Biochemist: How does this starting minibinder sit on its target, a yippee-like protein from Trypanosomatidae?

Target: MVRRLRTRLAAPSGGEGGFGCAFCGAHLCVTEDIVSDNFRGRHGKAFLVSRCENTYYGHQEEKQLMTGLHRVRDIFCSNCDQYVGWGYDFAVDEREMYKMQRFVLERQLIRVITHGQLRGALGYSIPEGSITFSLPVARSYTLE

Starting design: QKKSLEEVIKEIDFDEYEKELKKYLKKNGLSYLGGRGSKKQRKKYYKLVREFSKKYIKKLKSQ

A model of the two together, with the target as the first chain:
């Protein structure tokens, strides 16, 4: 059994709202870091984000995507261990390299968090109007 | 002799790649990852990551 030490969580930066883990509310990203809303996760819509906090990596694996071979790692919430998406480690096709060092967050596994309600550790609250309603979608600069 | 893309991706030592990438970023004045910093700084960061990665793949293909 792997013993988990309680991890100090990063606080959000910036003045806009963002998304947190759907289960525990831990901060994961801010809306200004959303690169595209046209990605898909394992079971539905996803965001591509440029930065993601309070996550840790799973095992790296090779994936054959429609766009070619990639190396990815699942990411999990540091506070509650829930799977929340994956990160792109490597894309062999030059046209796909824009994904590298960026993350997919599955929209079913995250919730809207208003900036003033985010706190460290287990003090986070989950605001009303979570995943079931739209936030302003970040402009997609890559769309692929 | 060129290696296939599949052979190249299997040969990547992720720890070594990240170590070398961090050295490359530092050489170019960027010591950290992520979405922090100005829009211009983030654009530069991702550009450098792509440039390094293309060189890294090219190097592996030529071995």
């Amino acid at each position: 059994m792997v013993r988990r030490l309680r991890t100090r969580l990063a606080a959000p930066s910036g003045g806009e709202g963002g998304f947190g883990c759907a289960f525990c509310g831990a901060h994961l990203c801010v809306t200004e870091d959303i690169v595209s809303d046209n990605f898909r996760g394992r079971h539905g819509k996803a965001f591509l984000v440029s930065r993601c906090e309070n996550t840790y990596y799973g095992h790296q694996e090779e994936k054959q995507l429609m766009t070619g071979l990639h190396r990815v790692r699942d990411i999990f919430c540091s506070n509650c261990d829930q799977y929340v998406g994956w990160g792109y480690d490597f894309a062999v096709d030059e046209r796909e390299m824009y994904k590298m060092q960026r993350f997919v967050l599955e929209r079913q596994l995250i919730r809207v968090i208003t900036h003033g309600q985010l706190r460290g550790a287990l003090g986070y609250s989950i605001p009303e109007g979570s995943i079931t309603f739209s936030l302003p979608v970040a402009r997609s600069y890559t769309l692929e | 002799q060129k290696k296939s893309l599949e052979e190249v991706i299997k040969e990547i030592d992720f720890d070594e790649y990240e170590k070398e990438l961090k050295k490359y970023l530092k050489k170019n004045g960027l010591s950290y990852l992520g979405g922090r910093g100005s829009k211009k700084q983030r654009k530069k960061y991702y550009k450098l990551v792509r440039e390094f990665s293309k060189k890294y793949i090219k190097k592996l293909k030529s071995q």

Structural biologist: Binder helix 1 lies against target strand residues and V92, while helix 3 runs along target F90 and the stretch from E94 to R102. All structures and binding effects here are computed from modelled interfaces, not measured.

Biochemist: Binder S53, in helix 3, touches target F90, M97 and M100. Does S53->I hold on more tightly?

Structural biologist: Seemingly not; its predicted grip loosens. No reliable pose emerges, but branched isoleucine may crowd the site.

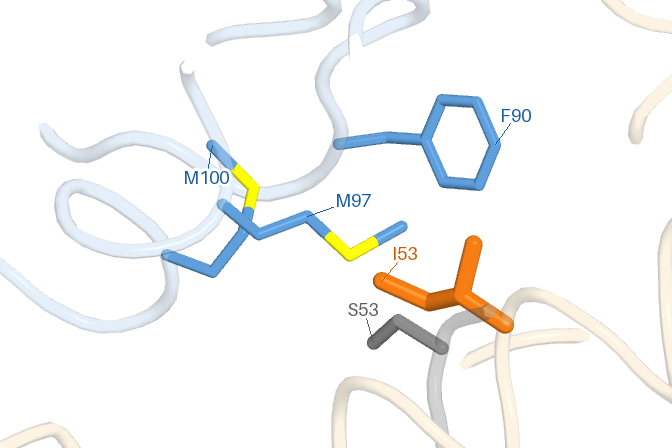
S53->I beside target F90, M97 and M100, with the old side chain gray, the new orange and target residues blue. The close-ups each come from a single predicted structure, whose polar contacts are dashed; the description keeps to bonds found in a majority of the models.

Biochemist: Binder R50, also in helix 3, rests on target M97 and Y98. Is R50->K better, worse or a tie?

Structural biologist: A predicted tie. Its placement is uncertain, though lysine preserves a long, positive side chain.

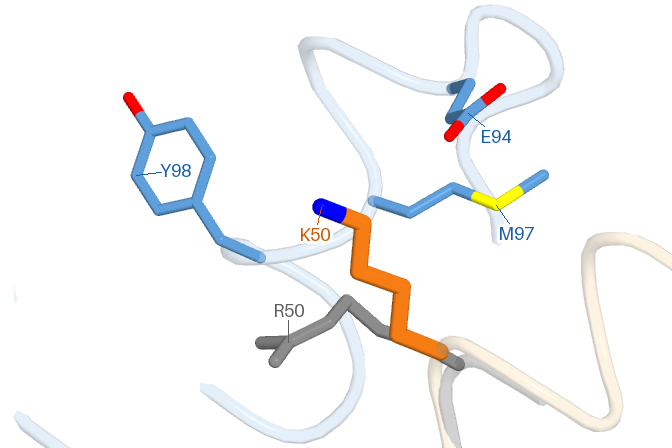
R50->K with target E94, M97 and Y98.

Biochemist: In helix 1, binder E6 meets target L69. How does E6->D affect the bound state?

Structural biologist: It is predicted to be unaltered. The pose is unclear, but glutamate's extra length appears dispensable.

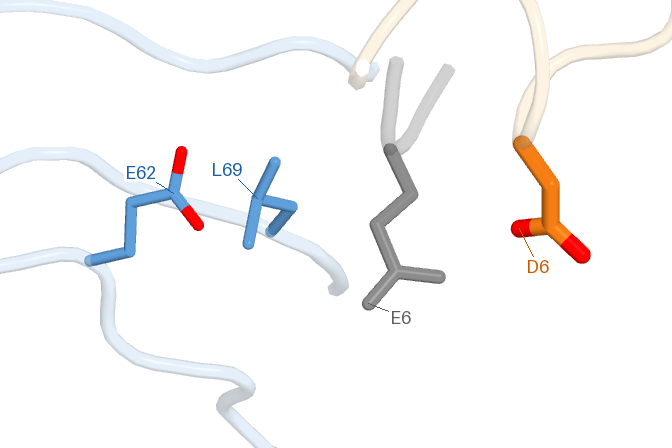
E6->D with target E62 and L69.

Biochemist: Binder F14, in helix 2, grazes target Q60. Does F14->K bind more tightly?

Structural biologist: Predicted binding weakens, with no dependable pose. That faint contact explains little; perhaps the ring supports the binder's fold.

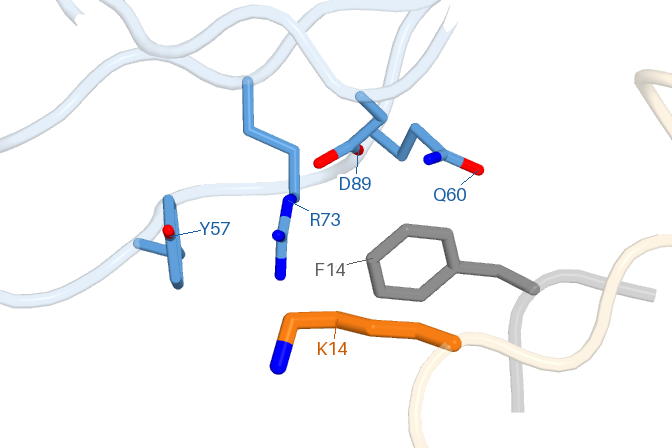
F14->K with target Y57, Q60, R73 and D89.

Biochemist: Back to binder S53, against target F90, M97 and M100. How would you tag S53->L?

Structural biologist: Worse, by prediction. Its pose is unresolved too, but leucine and isoleucine together suggest limited room.

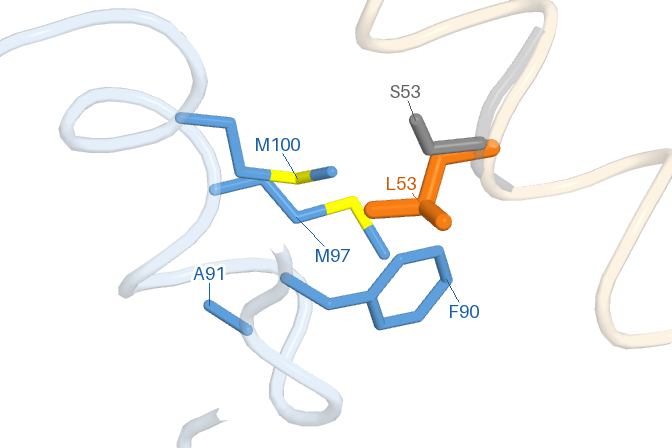
S53->L overlaid on the earlier pose, with target F90, M97 and M100.

Biochemist: Binder Y17 touches target F90, loop residue R36 pairs with target E53 near R51, and V49 brushes target M100 and Q101. What does Y17->M/R36->Q/V49->Q do?

Structural biologist: The modelled complex is destabilised, with no clear pose. Losing a ring, a charge or a hydrophobic side chain could each matter.

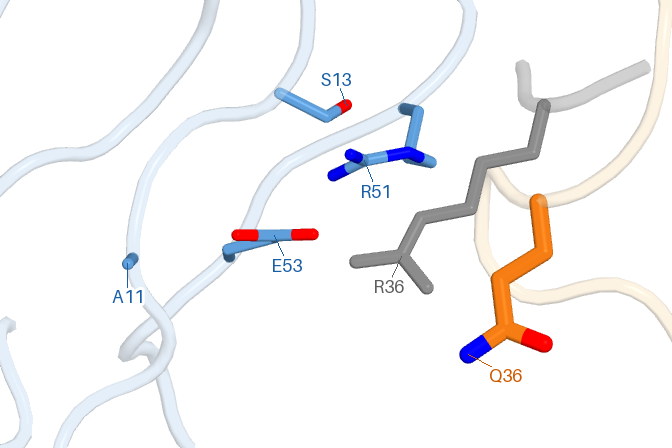
R36->Q overlaid on the earlier pose, with target R51 and E53.

Biochemist: Binder E18, in helix 2, has no lasting target contact. Does E18->Q tighten the grip?

Structural biologist: Seemingly not; the predicted grip stays similar. Contacts shift elsewhere, but glutamine also stays off the target, probably explaining the indifference.

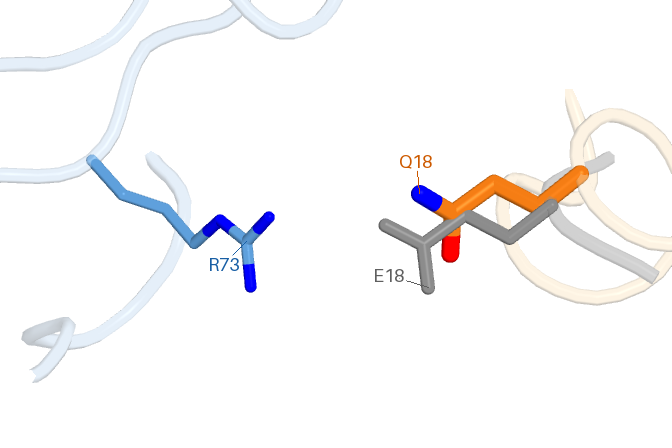
E18->Q with target R73.

Biochemist: Binder I9, in helix 1, lies against target E62, L69, H70, R71 and V92. Your verdict on I9->F?

Structural biologist: Far better in the predictions, making it the best design so far. The ring keeps those contacts and reaches target F90, probably filling the hydrophobic patch more completely. Binder K10 also gains a salt bridge to target E62.

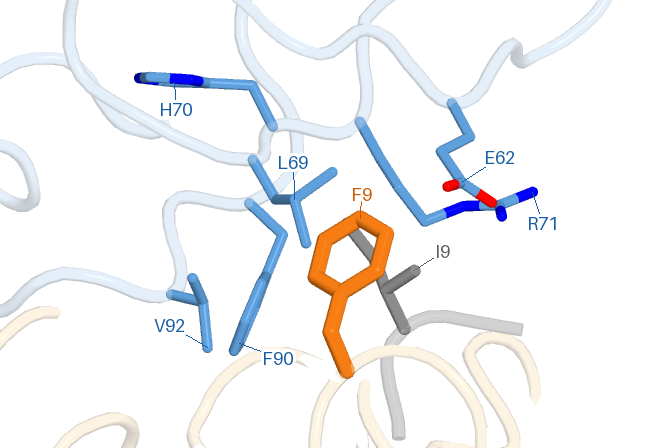
I9->F with target L69, R71, F90 and V92.

Biochemist: Binder F9 now occupies that patch, K43 has no steady partner, and Y46 touches target Q101 and R102. What is the impact of F9->I/K43->R/Y46->F?

Structural biologist: The bound state is predicted to be greatly destabilised, and no trustworthy pose emerges. Undoing F9 is the likely cause, given the previous mutant, though the others may contribute.

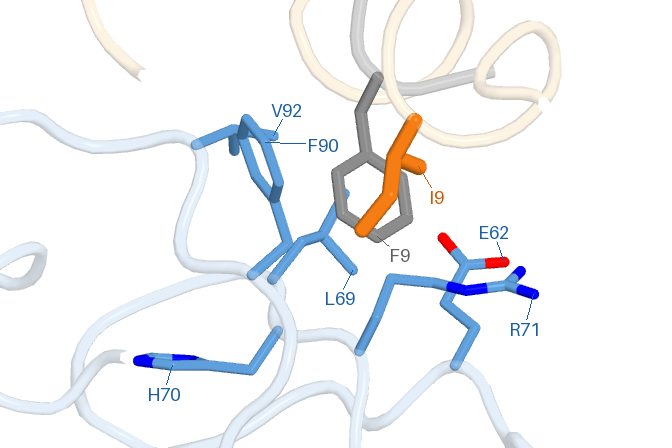
F9->I with target L69, R71, F90 and V92.

Biochemist: Binder S53 now touches target M97 and M100. Does S53->A hold tighter?

Structural biologist: The expected grip stays similar. Alanine keeps both contacts, suggesting that small size matters more than the hydroxyl.

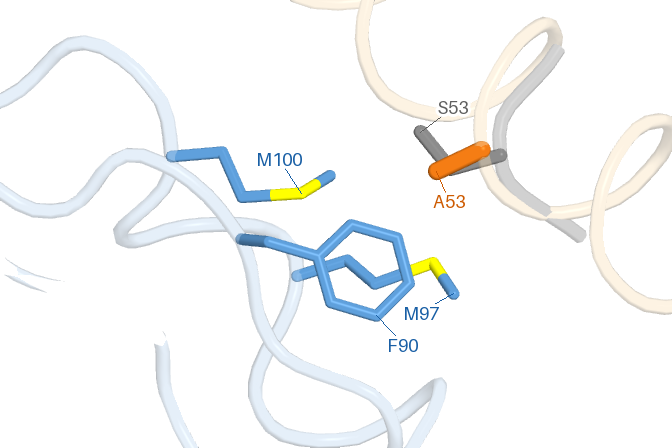
S53->A with target F90, M97 and M100.

Biochemist: Binder R50 currently leans on target M97. Better, worse or tie for R50->L?

Structural biologist: Predicted worse. Leucine still touches M97, but binder K54 loses that methionine and I57 loses target V92. Since lysine was tolerated, length or positive charge may help seat this helix.

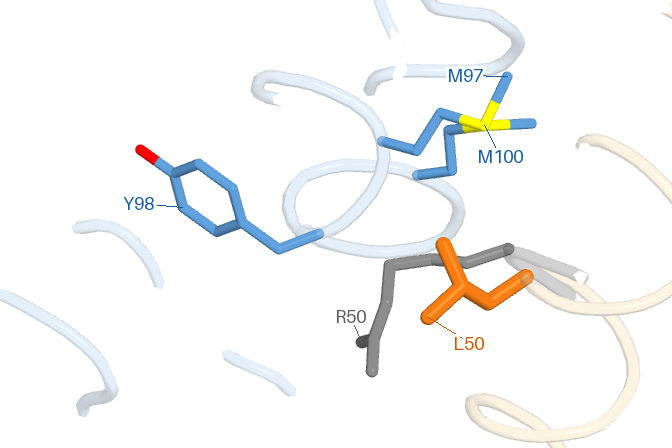
R50->L with target M97, Y98 and M100.

Biochemist: Binder loop residue G34 skims target S50. How does G34->T affect the complex?

Structural biologist: It is destabilised in the predictions. Threonine merely brushes target Q101, which explains little; the loop may need glycine's flexibility.

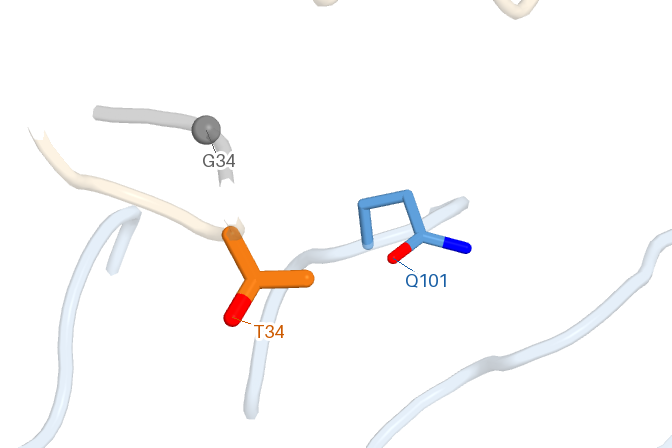
G34->T with target Q101.

Biochemist: Binder R36 sits near the like-charged target R51, K39 has no stable contact, and I57 touches target F90 and V92. Does R36->K/K39->I/I57->V grip more tightly?

Structural biologist: Seemingly yes, by prediction, and it becomes the best design so far. K36 leaves R51, I39 meets target T132, and V57 adds target M97. Binder R42 gains a salt bridge to target D33 and contact with F133, while K43 hydrogen-bonds to the target backbone at T132, although the K10 bridge goes. Less repulsion and broader packing may both help; no mutation can be credited alone.

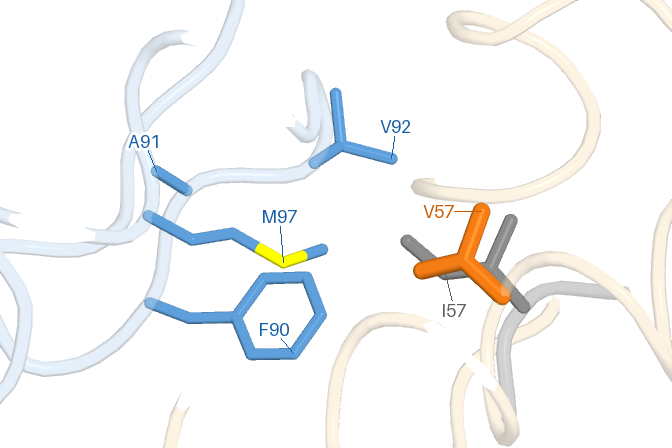
I57->V with target F90, V92 and M97.

Biochemist: Binder I12 touches target F90, R42 engages target D33 and F133 near R51, and Y45 rests on target Q101. How would you tag I12->W/R42->K/Y45->E?

Structural biologist: Far worse, computationally, with no settled pose. Tryptophan might crowd F90 and glutamate forfeit ring packing, but the effects cannot be separated.

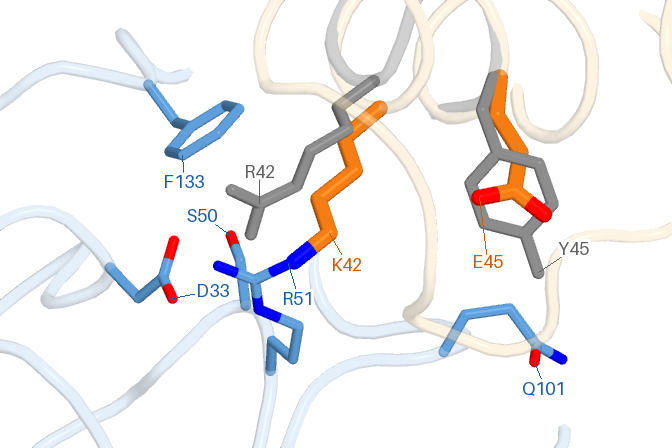
R42->K/Y45->E overlaid on the earlier pose, with target D33, R51, Q101 and F133.

Biochemist: Binder E6 still touches target L69. What does E6->K do to the bound state?

Structural biologist: It is predicted to be unaltered. Lysine keeps that contact, so charge seems unimportant here.

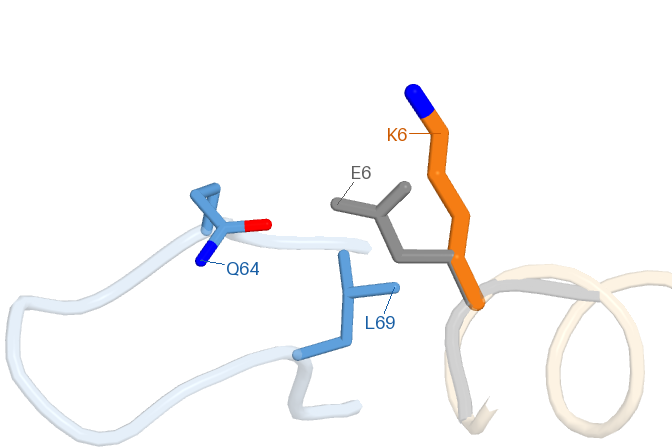
E6->K with target Q64 and L69.

Biochemist: Binder F9 spans target E62, L69, H70, R71, F90 and V92. Does F9->N hold on better?

Structural biologist: Its predicted grip loosens greatly. Asparagine hydrogen-bonds to E62 and touches L69 but loses the rest, and helix 3 releases target T132 and F133. A small polar group apparently cannot replace the ring's packing.

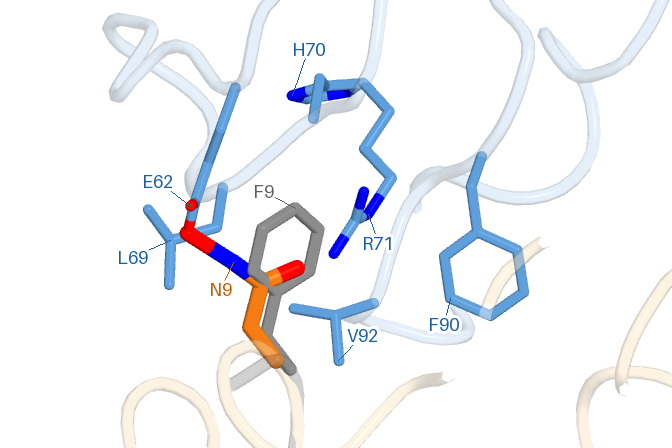
F9->N with target E62, L69, F90 and V92.

Biochemist: Binder Y46 hydrogen-bonds to target S50's backbone and contacts Q101, R102 and F133. Where does Y46->S fall?

Structural biologist: A predicted tie. Serine retains only Q101, and binder I39 and R42 lose contacts. New ones may compensate: binder V8 meets target V92, and binder R50 hydrogen-bonds to target M100's backbone.

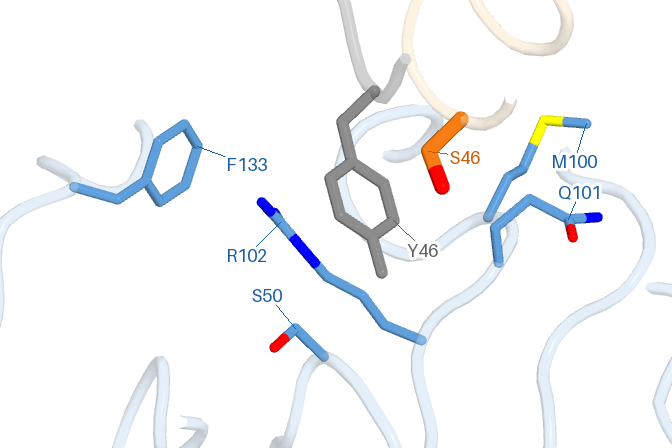
Y46->S with target S50, Q101, R102 and F133.

Biochemist: Binder I39 touches target T132, R50 meets target M97 and Y98 near R102, and V57 contacts target F90, V92 and M97. What is the impact of I39->L/R50->Q/V57->Y?

Structural biologist: The modelled bound state is strongly destabilised. L39 leaves T132, and Q50 only grazes its partners. Y57 loses V92 but reaches target E94 and hydrogen-bonds to A91's backbone. Its bulk may displace the helix, though any of the mutations could be responsible.

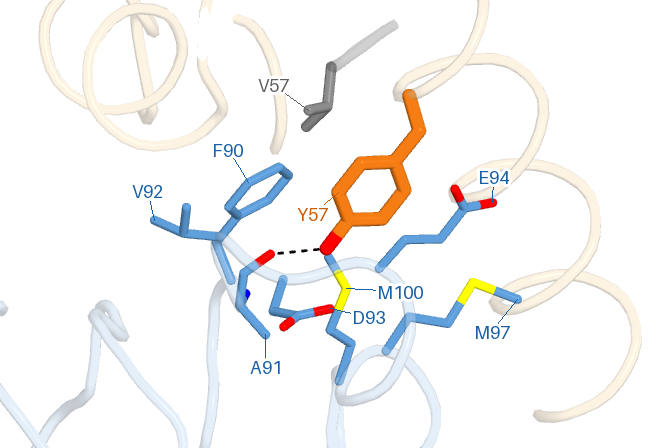
V57->Y with target F90, A91, V92, E94 and M97.

Biochemist: Which design is best overall?

Structural biologist: The one carrying I9->F/R36->K/K39->I/I57->V, with a confidently modelled interface and far better predicted binding than the start.

Final design: QKKSLEEVFKEIDFDEYEKELKKYLKKNGLSYLGGKGSIKQRKKYYKLVREFSKKYVKKLKSQ

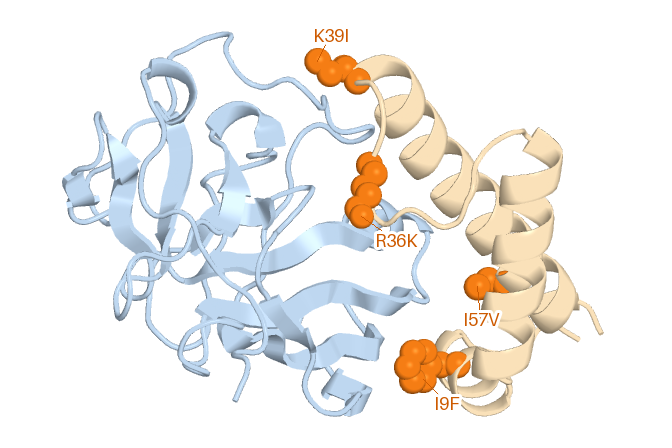
The final complex, with target pale blue, binder pale orange and mutated side chains as orange spheres.

Biochemist: What does this target want from a binder?

Structural biologist: Above all, the predictions favor an aromatic ring at binder position 9, covering the target patch around L69, R71, F90 and V92. Along the target's M97 and M100, they favor a small residue at binder 53 and a long, positive one at 50. Keep binder F14 and G34. The combination K36, I39 and V57 is favored as a set, while binder positions 6, 18 and 46 tolerate the changes tried. Avoid a small polar residue at 9, bulky aliphatic ones at 53 and leucine at 50.